Side-chain changes in a minibinder for the BglII control element

The binder covered a largely helical surface on the BglII control element of the Bacillus subtilis group, where nonpolar side chains lie among charged ones. Every structure and outcome here was computed, so each verdict reflects a modelled interface and no binding experiment.

Target sequence: MDIRERFGKTVSSIRRKQNLSQEKLAEISKLDRTYIGGVERGERNLSLLNIERLSNALQMEISEVFRLMEGDTHNED

Starting binder, 83 residues: SEEEEEAEEARRLAEELFVAFASEALRDYRRARRRGESVERAERKLEIALEVYSAYADGGITSPEDLRQFALDEFRELRRANQ

The binder's first helix ran across target F66, I62 and L48, while its second met target I3, S47 and L48. Each variant was compared with the reference, the best design up to that point.

1. The A22M variant was predicted to bind less well and was dropped. Binder A22, in the first helix, had rested against target F66, and with methionine there the complex could not be modelled reliably. The longer side chain probably lacked room beside the ring.

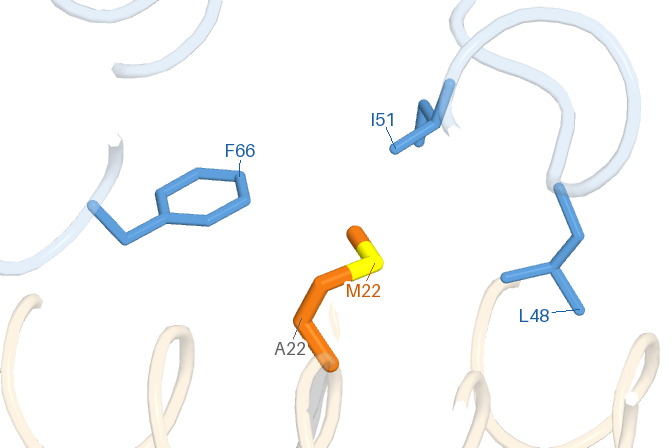
A22M is shown near target L48, I51 and F66, with the old side chain gray, the new one orange and target residues blue. The close-ups each come from a single predicted structure, whose polar contacts are dashed; the text counts only contacts that most of the models share.

2. With L46F introduced, predicted binding stayed about the same. In the second helix, binder L46 had lain against target S47 and L48; phenylalanine met target L46, L48 and I51. Elsewhere, binder F18 lost target M69, binder Y53 lost target D2, and binder R11 moved away from the like-charged target R6. These shifts may have balanced out, and leucine stayed.

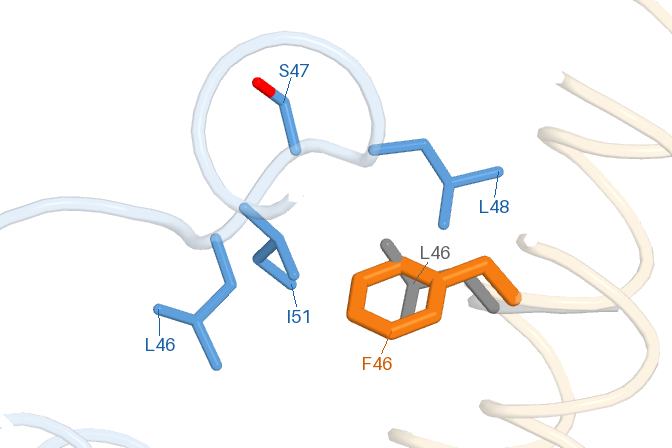
L46F is shown with target L46, S47, L48 and I51.

3. The A25D variant was expected to bind far less tightly than the reference. Binder A25, in the first helix, had touched target L48, and aspartate left no dependable binding arrangement. Pressing a carboxylate against leucine would strip away its water without supplying a polar partner, a likely reason for rejection.

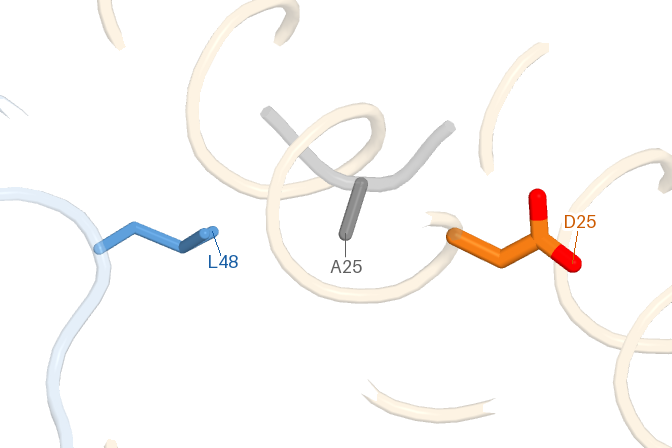
A25D, laid onto the earlier design's pose, is shown with target L48.

4. The variant with R33H and L50Q brought no predicted gain or loss and was set aside. Histidine gave up binder R33's salt bridge to target E52. In the second helix, glutamine replaced binder L50's faint contact with target I3 and L46 by a hydrogen bond to the target L46 backbone. Binder F18 also lost target M69, and binder V19 lost target E70. The new bond may have offset the losses.

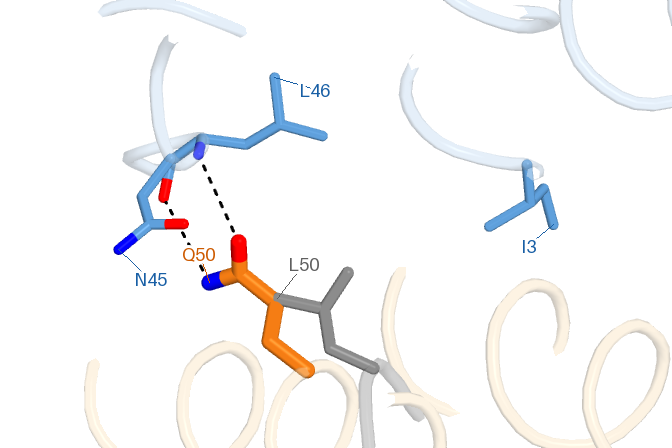
L50Q is shown with target I3, N45 and L46.

5. When Y29E was introduced, predicted binding weakened, and the change was discarded. Binder Y29, in the first helix, had covered target L48, L49 and E52; the variant had no convincing placement. Glutamate presumably covered the leucines poorly and brought negative charge toward target E52.

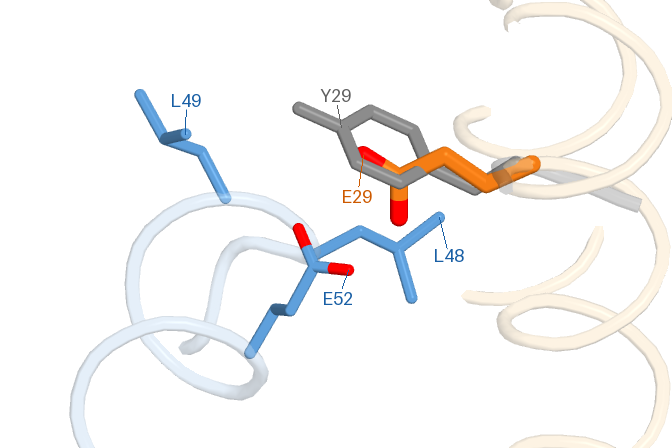
Y29E, laid onto the earlier design's pose, is shown with target L48, L49 and E52.

6. The A42F variant was modelled as a weaker binder than the reference. Binder A42, in the second helix, had only grazed target L48, and with phenylalanine the complex became uncertain. Crowding was plausible, although so faint an original contact explained little.

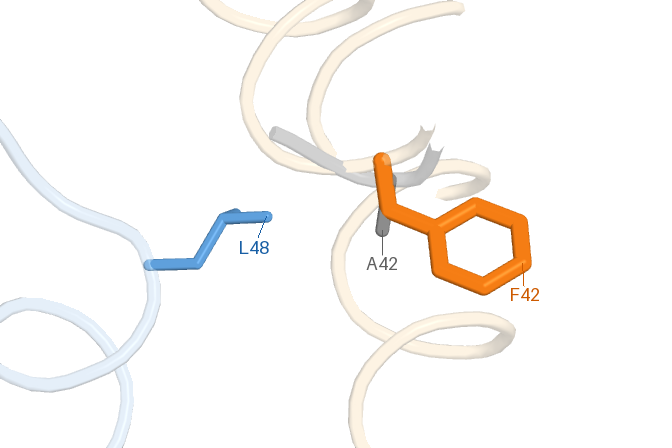
A42F is shown with target L48.

7. The variant with E15K and R30L was predicted to bind worse and was dropped. These first-helix positions had formed salt bridges, binder E15 with target R6 and binder R30 with target E52. Both were removed, lysine risked repelling target R6, and no trustworthy complex emerged. Neither change could be blamed alone.

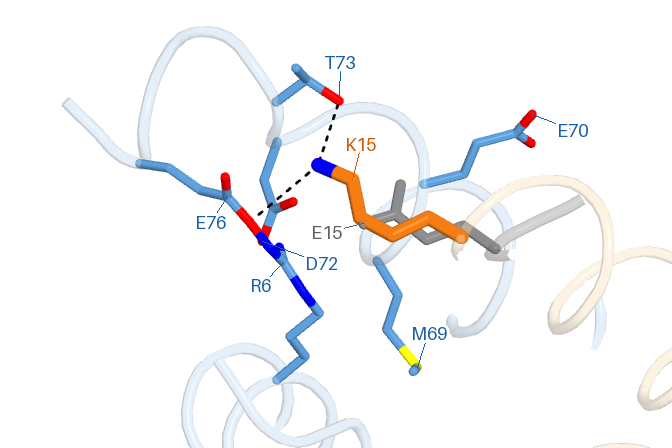
E15K is shown with target R6, M69, E70, D72, T73 and E76.

8. With A22Q in the binder, predicted binding fell sharply. Alanine's contact with target F66 gave way to an unresolved interface. Methionine and glutamine had both fared poorly here, suggesting a tight space in which a polar amide carried an extra cost. Alanine remained.

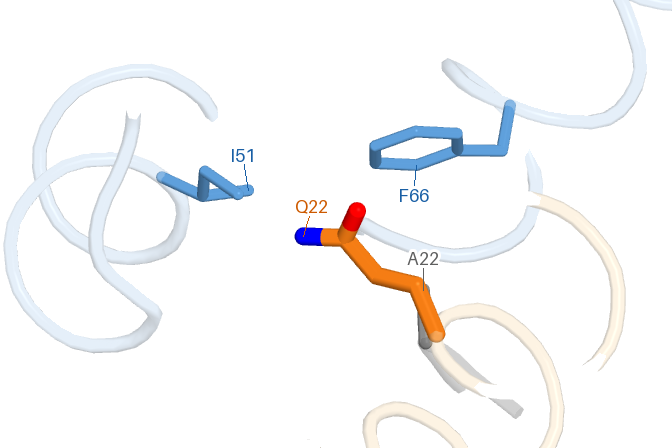
A22Q is shown with target I51 and F66.

9. The variant with L26F and Y53F was expected to bind less tightly and was rejected. In the first helix, binder L26 had fitted against target L48 and I62. In the second, binder Y53 had touched target D2 and I3 and hydrogen-bonded to the target M1 backbone. The variant could not be placed reliably; added bulk at 26, the missing hydroxyl at 53, or both could have been responsible.

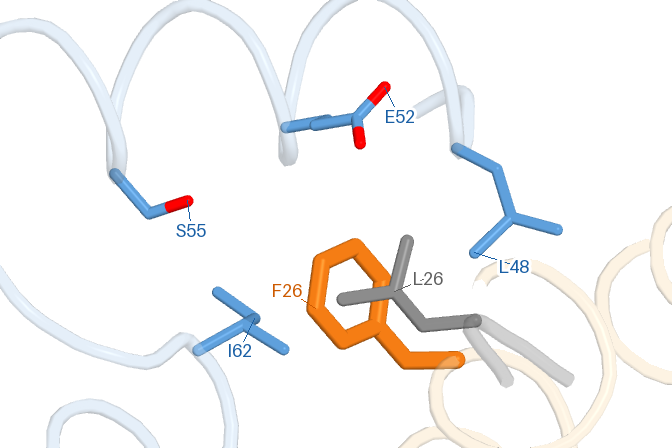
L26F is shown with target L48, E52, S55 and I62.

10. The variant with E15Y and A25W was also dropped, with weaker predicted binding and no dependable complex. Tyrosine removed the salt bridge to target R6, while tryptophan put a large ring where alanine had met target L48. Crowding at 25 seemed plausible, but the effects were not separated.

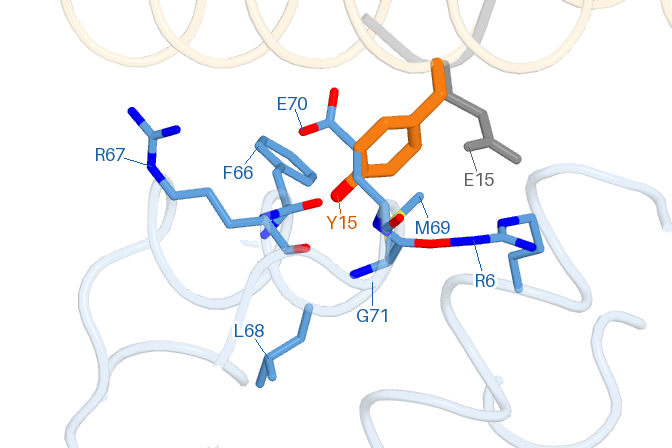
E15Y, laid onto the earlier design's pose, is shown with target R6 and F66 through G71.

11. When S54D was introduced, predicted binding improved, and this variant became the reference. Binder S54, in the second helix, had made no lasting contact, whereas aspartate formed a salt bridge with target R4. Binder F18 also gained contact with target L46. The gain probably came from pairing an available positive charge while preserving the nonpolar contacts.

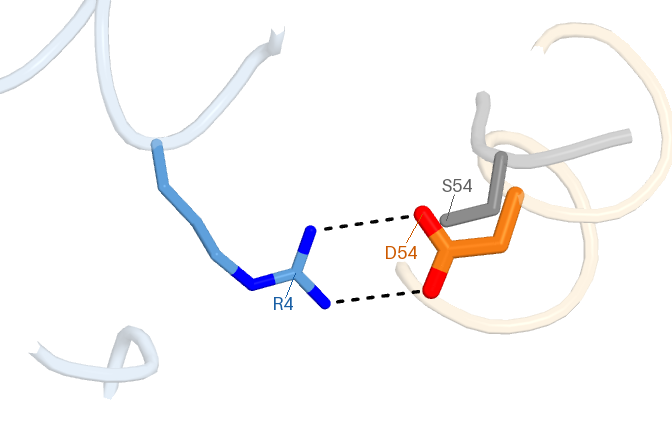
S54D is shown with target R4.

12. The variant with Y29K and L46E was predicted to bind far less tightly than the new reference and was discarded. Binder Y29 and L46 had both covered target L48, from different helices, and the variant had no credible binding arrangement. Lysine might have suited target E52, but two charged groups were probably poor company for the target's leucines.

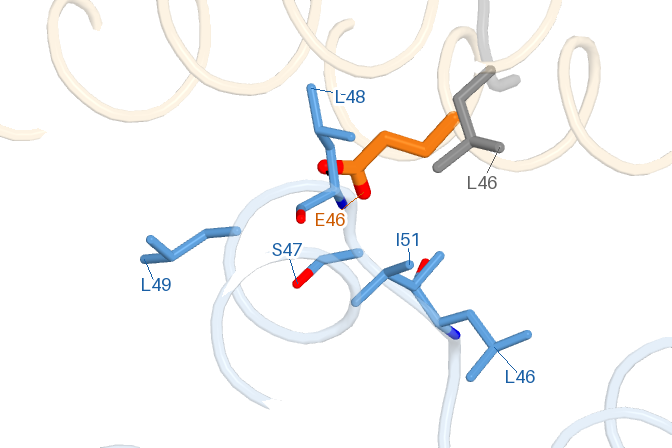
L46E is shown with target L46, S47, L48, L49 and I51.

13. The variant with Y29K and L50P was much worse in predicted binding, and its placement was uncertain. It lost the ring over target L48 and L49, and put proline where binder L50 had brushed target I3, R4, N45 and L46. Proline may have distorted the second helix, though lysine could also have done the damage. Neither was kept.

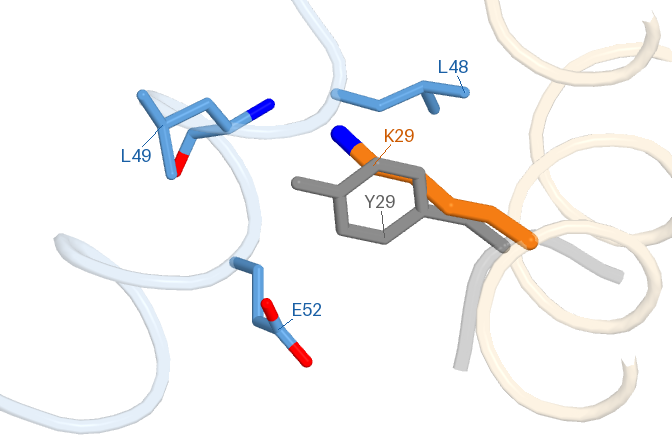
Y29K, laid onto the earlier design's pose, is shown with target L48, L49 and E52.

14. With S23W and L50G introduced, predicted binding weakened greatly, and both were discarded. Binder S23, in the first helix, had lightly touched target F66, and binder L50 had also made only faint contacts. No reliable complex was obtained. Tryptophan may have crowded the interface, or glycine may have loosened the second helix.

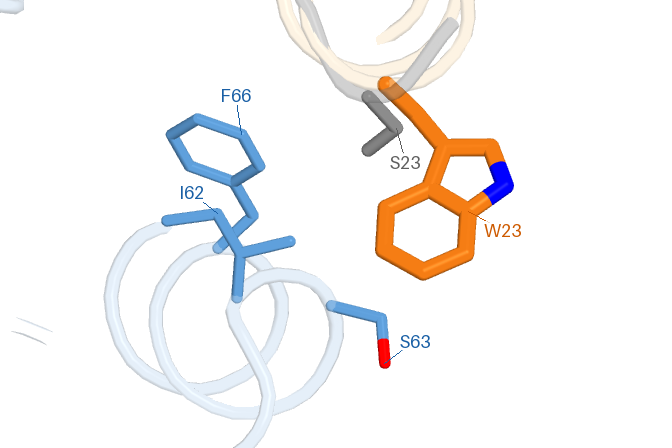
S23W is shown with target I62, S63 and F66.

15. The S23T variant was expected to bind more tightly and became the reference, retaining S54D. Threonine brushed target I62 as well as F66, and binder R30 gained a salt bridge with target E61. The extra methyl group may have improved the fit, although such light contacts did not fully explain the gain.

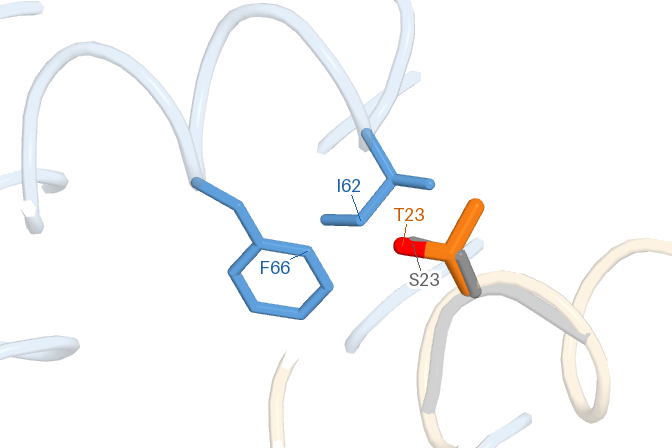
S23T is shown with target I62 and F66.

16. The variant with E15L and R30Q was predicted to bind better, and both changes were carried forward. Leucine traded the salt bridge with target R6 for packing against target E70. Glutamine hydrogen-bonded to target E52, replacing arginine's salt bridges to target E52 and E61 and hydrogen bond to target N56. Binder Y53 gained a hydrogen bond to target R6 and binder F18 touched target M69, while binder Y29 lost target E52. The bridges were thus replaceable, so variant 7 had probably suffered from its particular substitutes. Neither change earned separate credit.

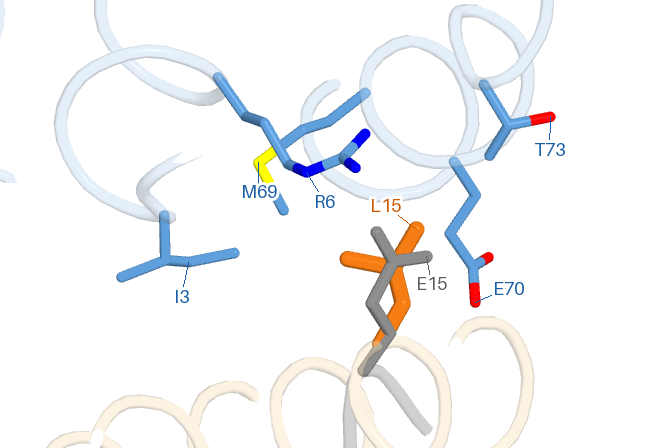
E15L is shown with target I3, R6, M69, E70 and T73.

17. When A57E was introduced, predicted binding held about level, so alanine stayed. This second-helix position had made no steady contact; glutamate touched target M1 and D2 and hydrogen-bonded to the target M1 backbone. Binder L15 gained target T73, while binder L26 lost target E52. Bonding to a potentially mobile chain end, beside an acidic residue, may have been worth little.

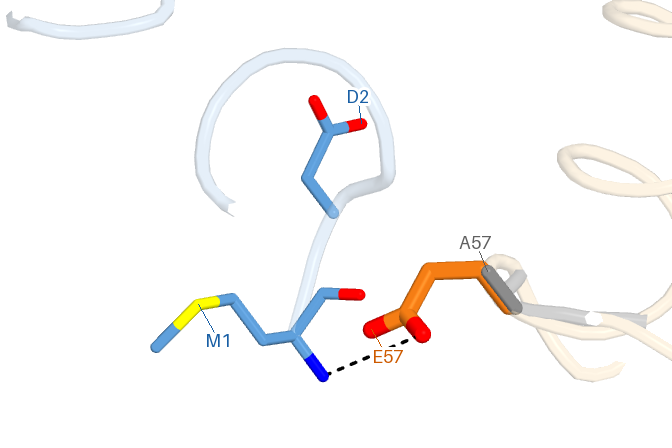
A57E is shown with target M1 and D2.

18. The variant with E8R and V19A was modelled as a tighter binder and became the reference. In the first helix, arginine just reached target D77, where glutamate had made no lasting contact. Alanine kept valine's contact with target F66 but lost target E70. Binder L15 gained target T73 and binder T23 settled against target I62, though binder E16 approached the like-charged target E70. Closer seating of the helix or attraction to the target's acidic tail may have helped; the pair could not distinguish them.

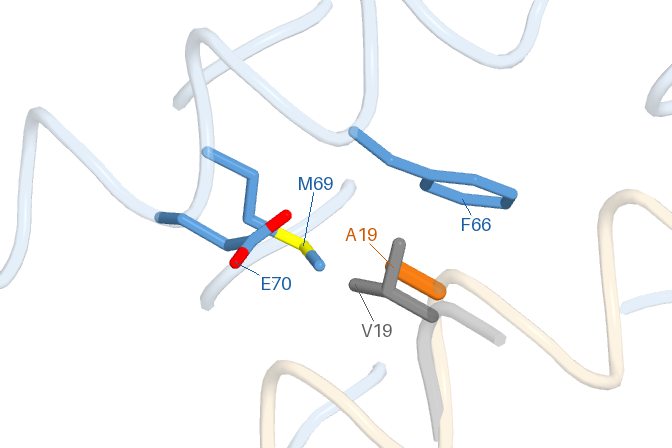
V19A is shown with target F66, M69 and E70.

19. The F18I variant was predicted to bind far worse and was dropped. Binder F18, in the first helix, had spanned target I3, L46 and F66, whereas isoleucine reached only target I3 and F66. Binder L15 lost target T73 and binder T23 its packing on target I62. New contacts from binder E43 to target L48 and binder L50 to target I3 did not compensate, nor did the separation of binder E16 from target E70. The smaller, branched side chain apparently could not fill the ring's place.

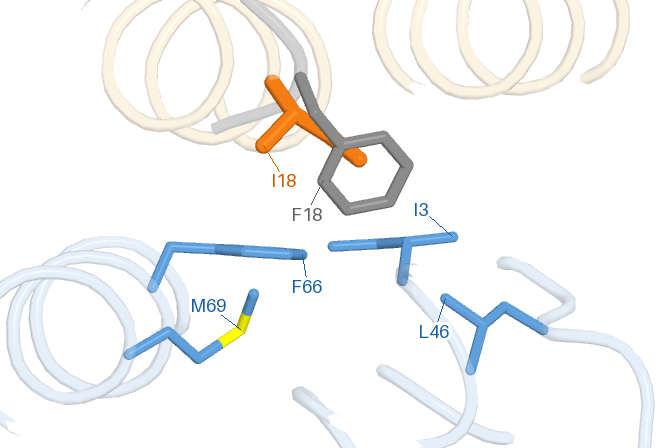
F18I is shown with target I3, L46, F66 and M69.

The best design overall was variant 18, carrying E8R, E15L, V19A, S23T, R30Q and S54D. It was predicted to bind far better than the starting design, with a confidently modelled interface.

Final binder: SEEEEEAREARRLALELFAAFATEALRDYQRARRRGESVERAERKLEIALEVYDAYADGGITSPEDLRQFALDEFRELRRANQ

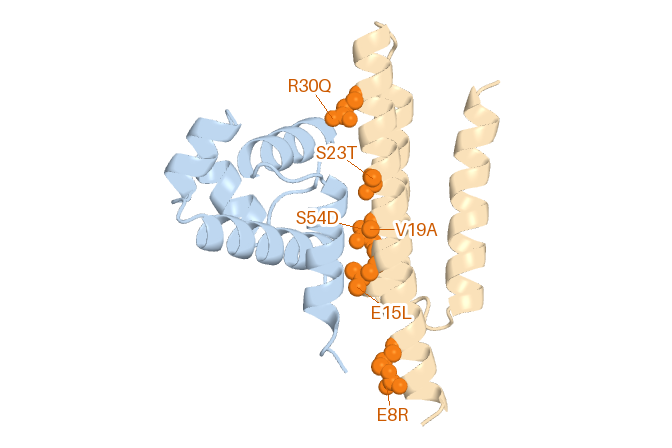
The final complex is shown with the target pale blue, the binder pale orange and side chains that differ from the start as orange spheres.

The predictions favored close nonpolar coverage of target I3, L46, L48, I62 and F66. On the binder, this meant aromatic rings at 18 and 29, small alanines at 22 and 25, and threonine at 23. Leucine or phenylalanine served at 46, while L26 and Y53 were supported only by a paired change. Around this core, the predictions favored aspartate at 54 facing target R4, leucine at 15 together with glutamine at 30, and arginine at 8 together with alanine at 19. They disfavored longer side chains at 22, a large ring at 42, acidic groups beside target L48 and isoleucine at 18. Proline and glycine at 50 were also suspect, though each was tried only alongside another change.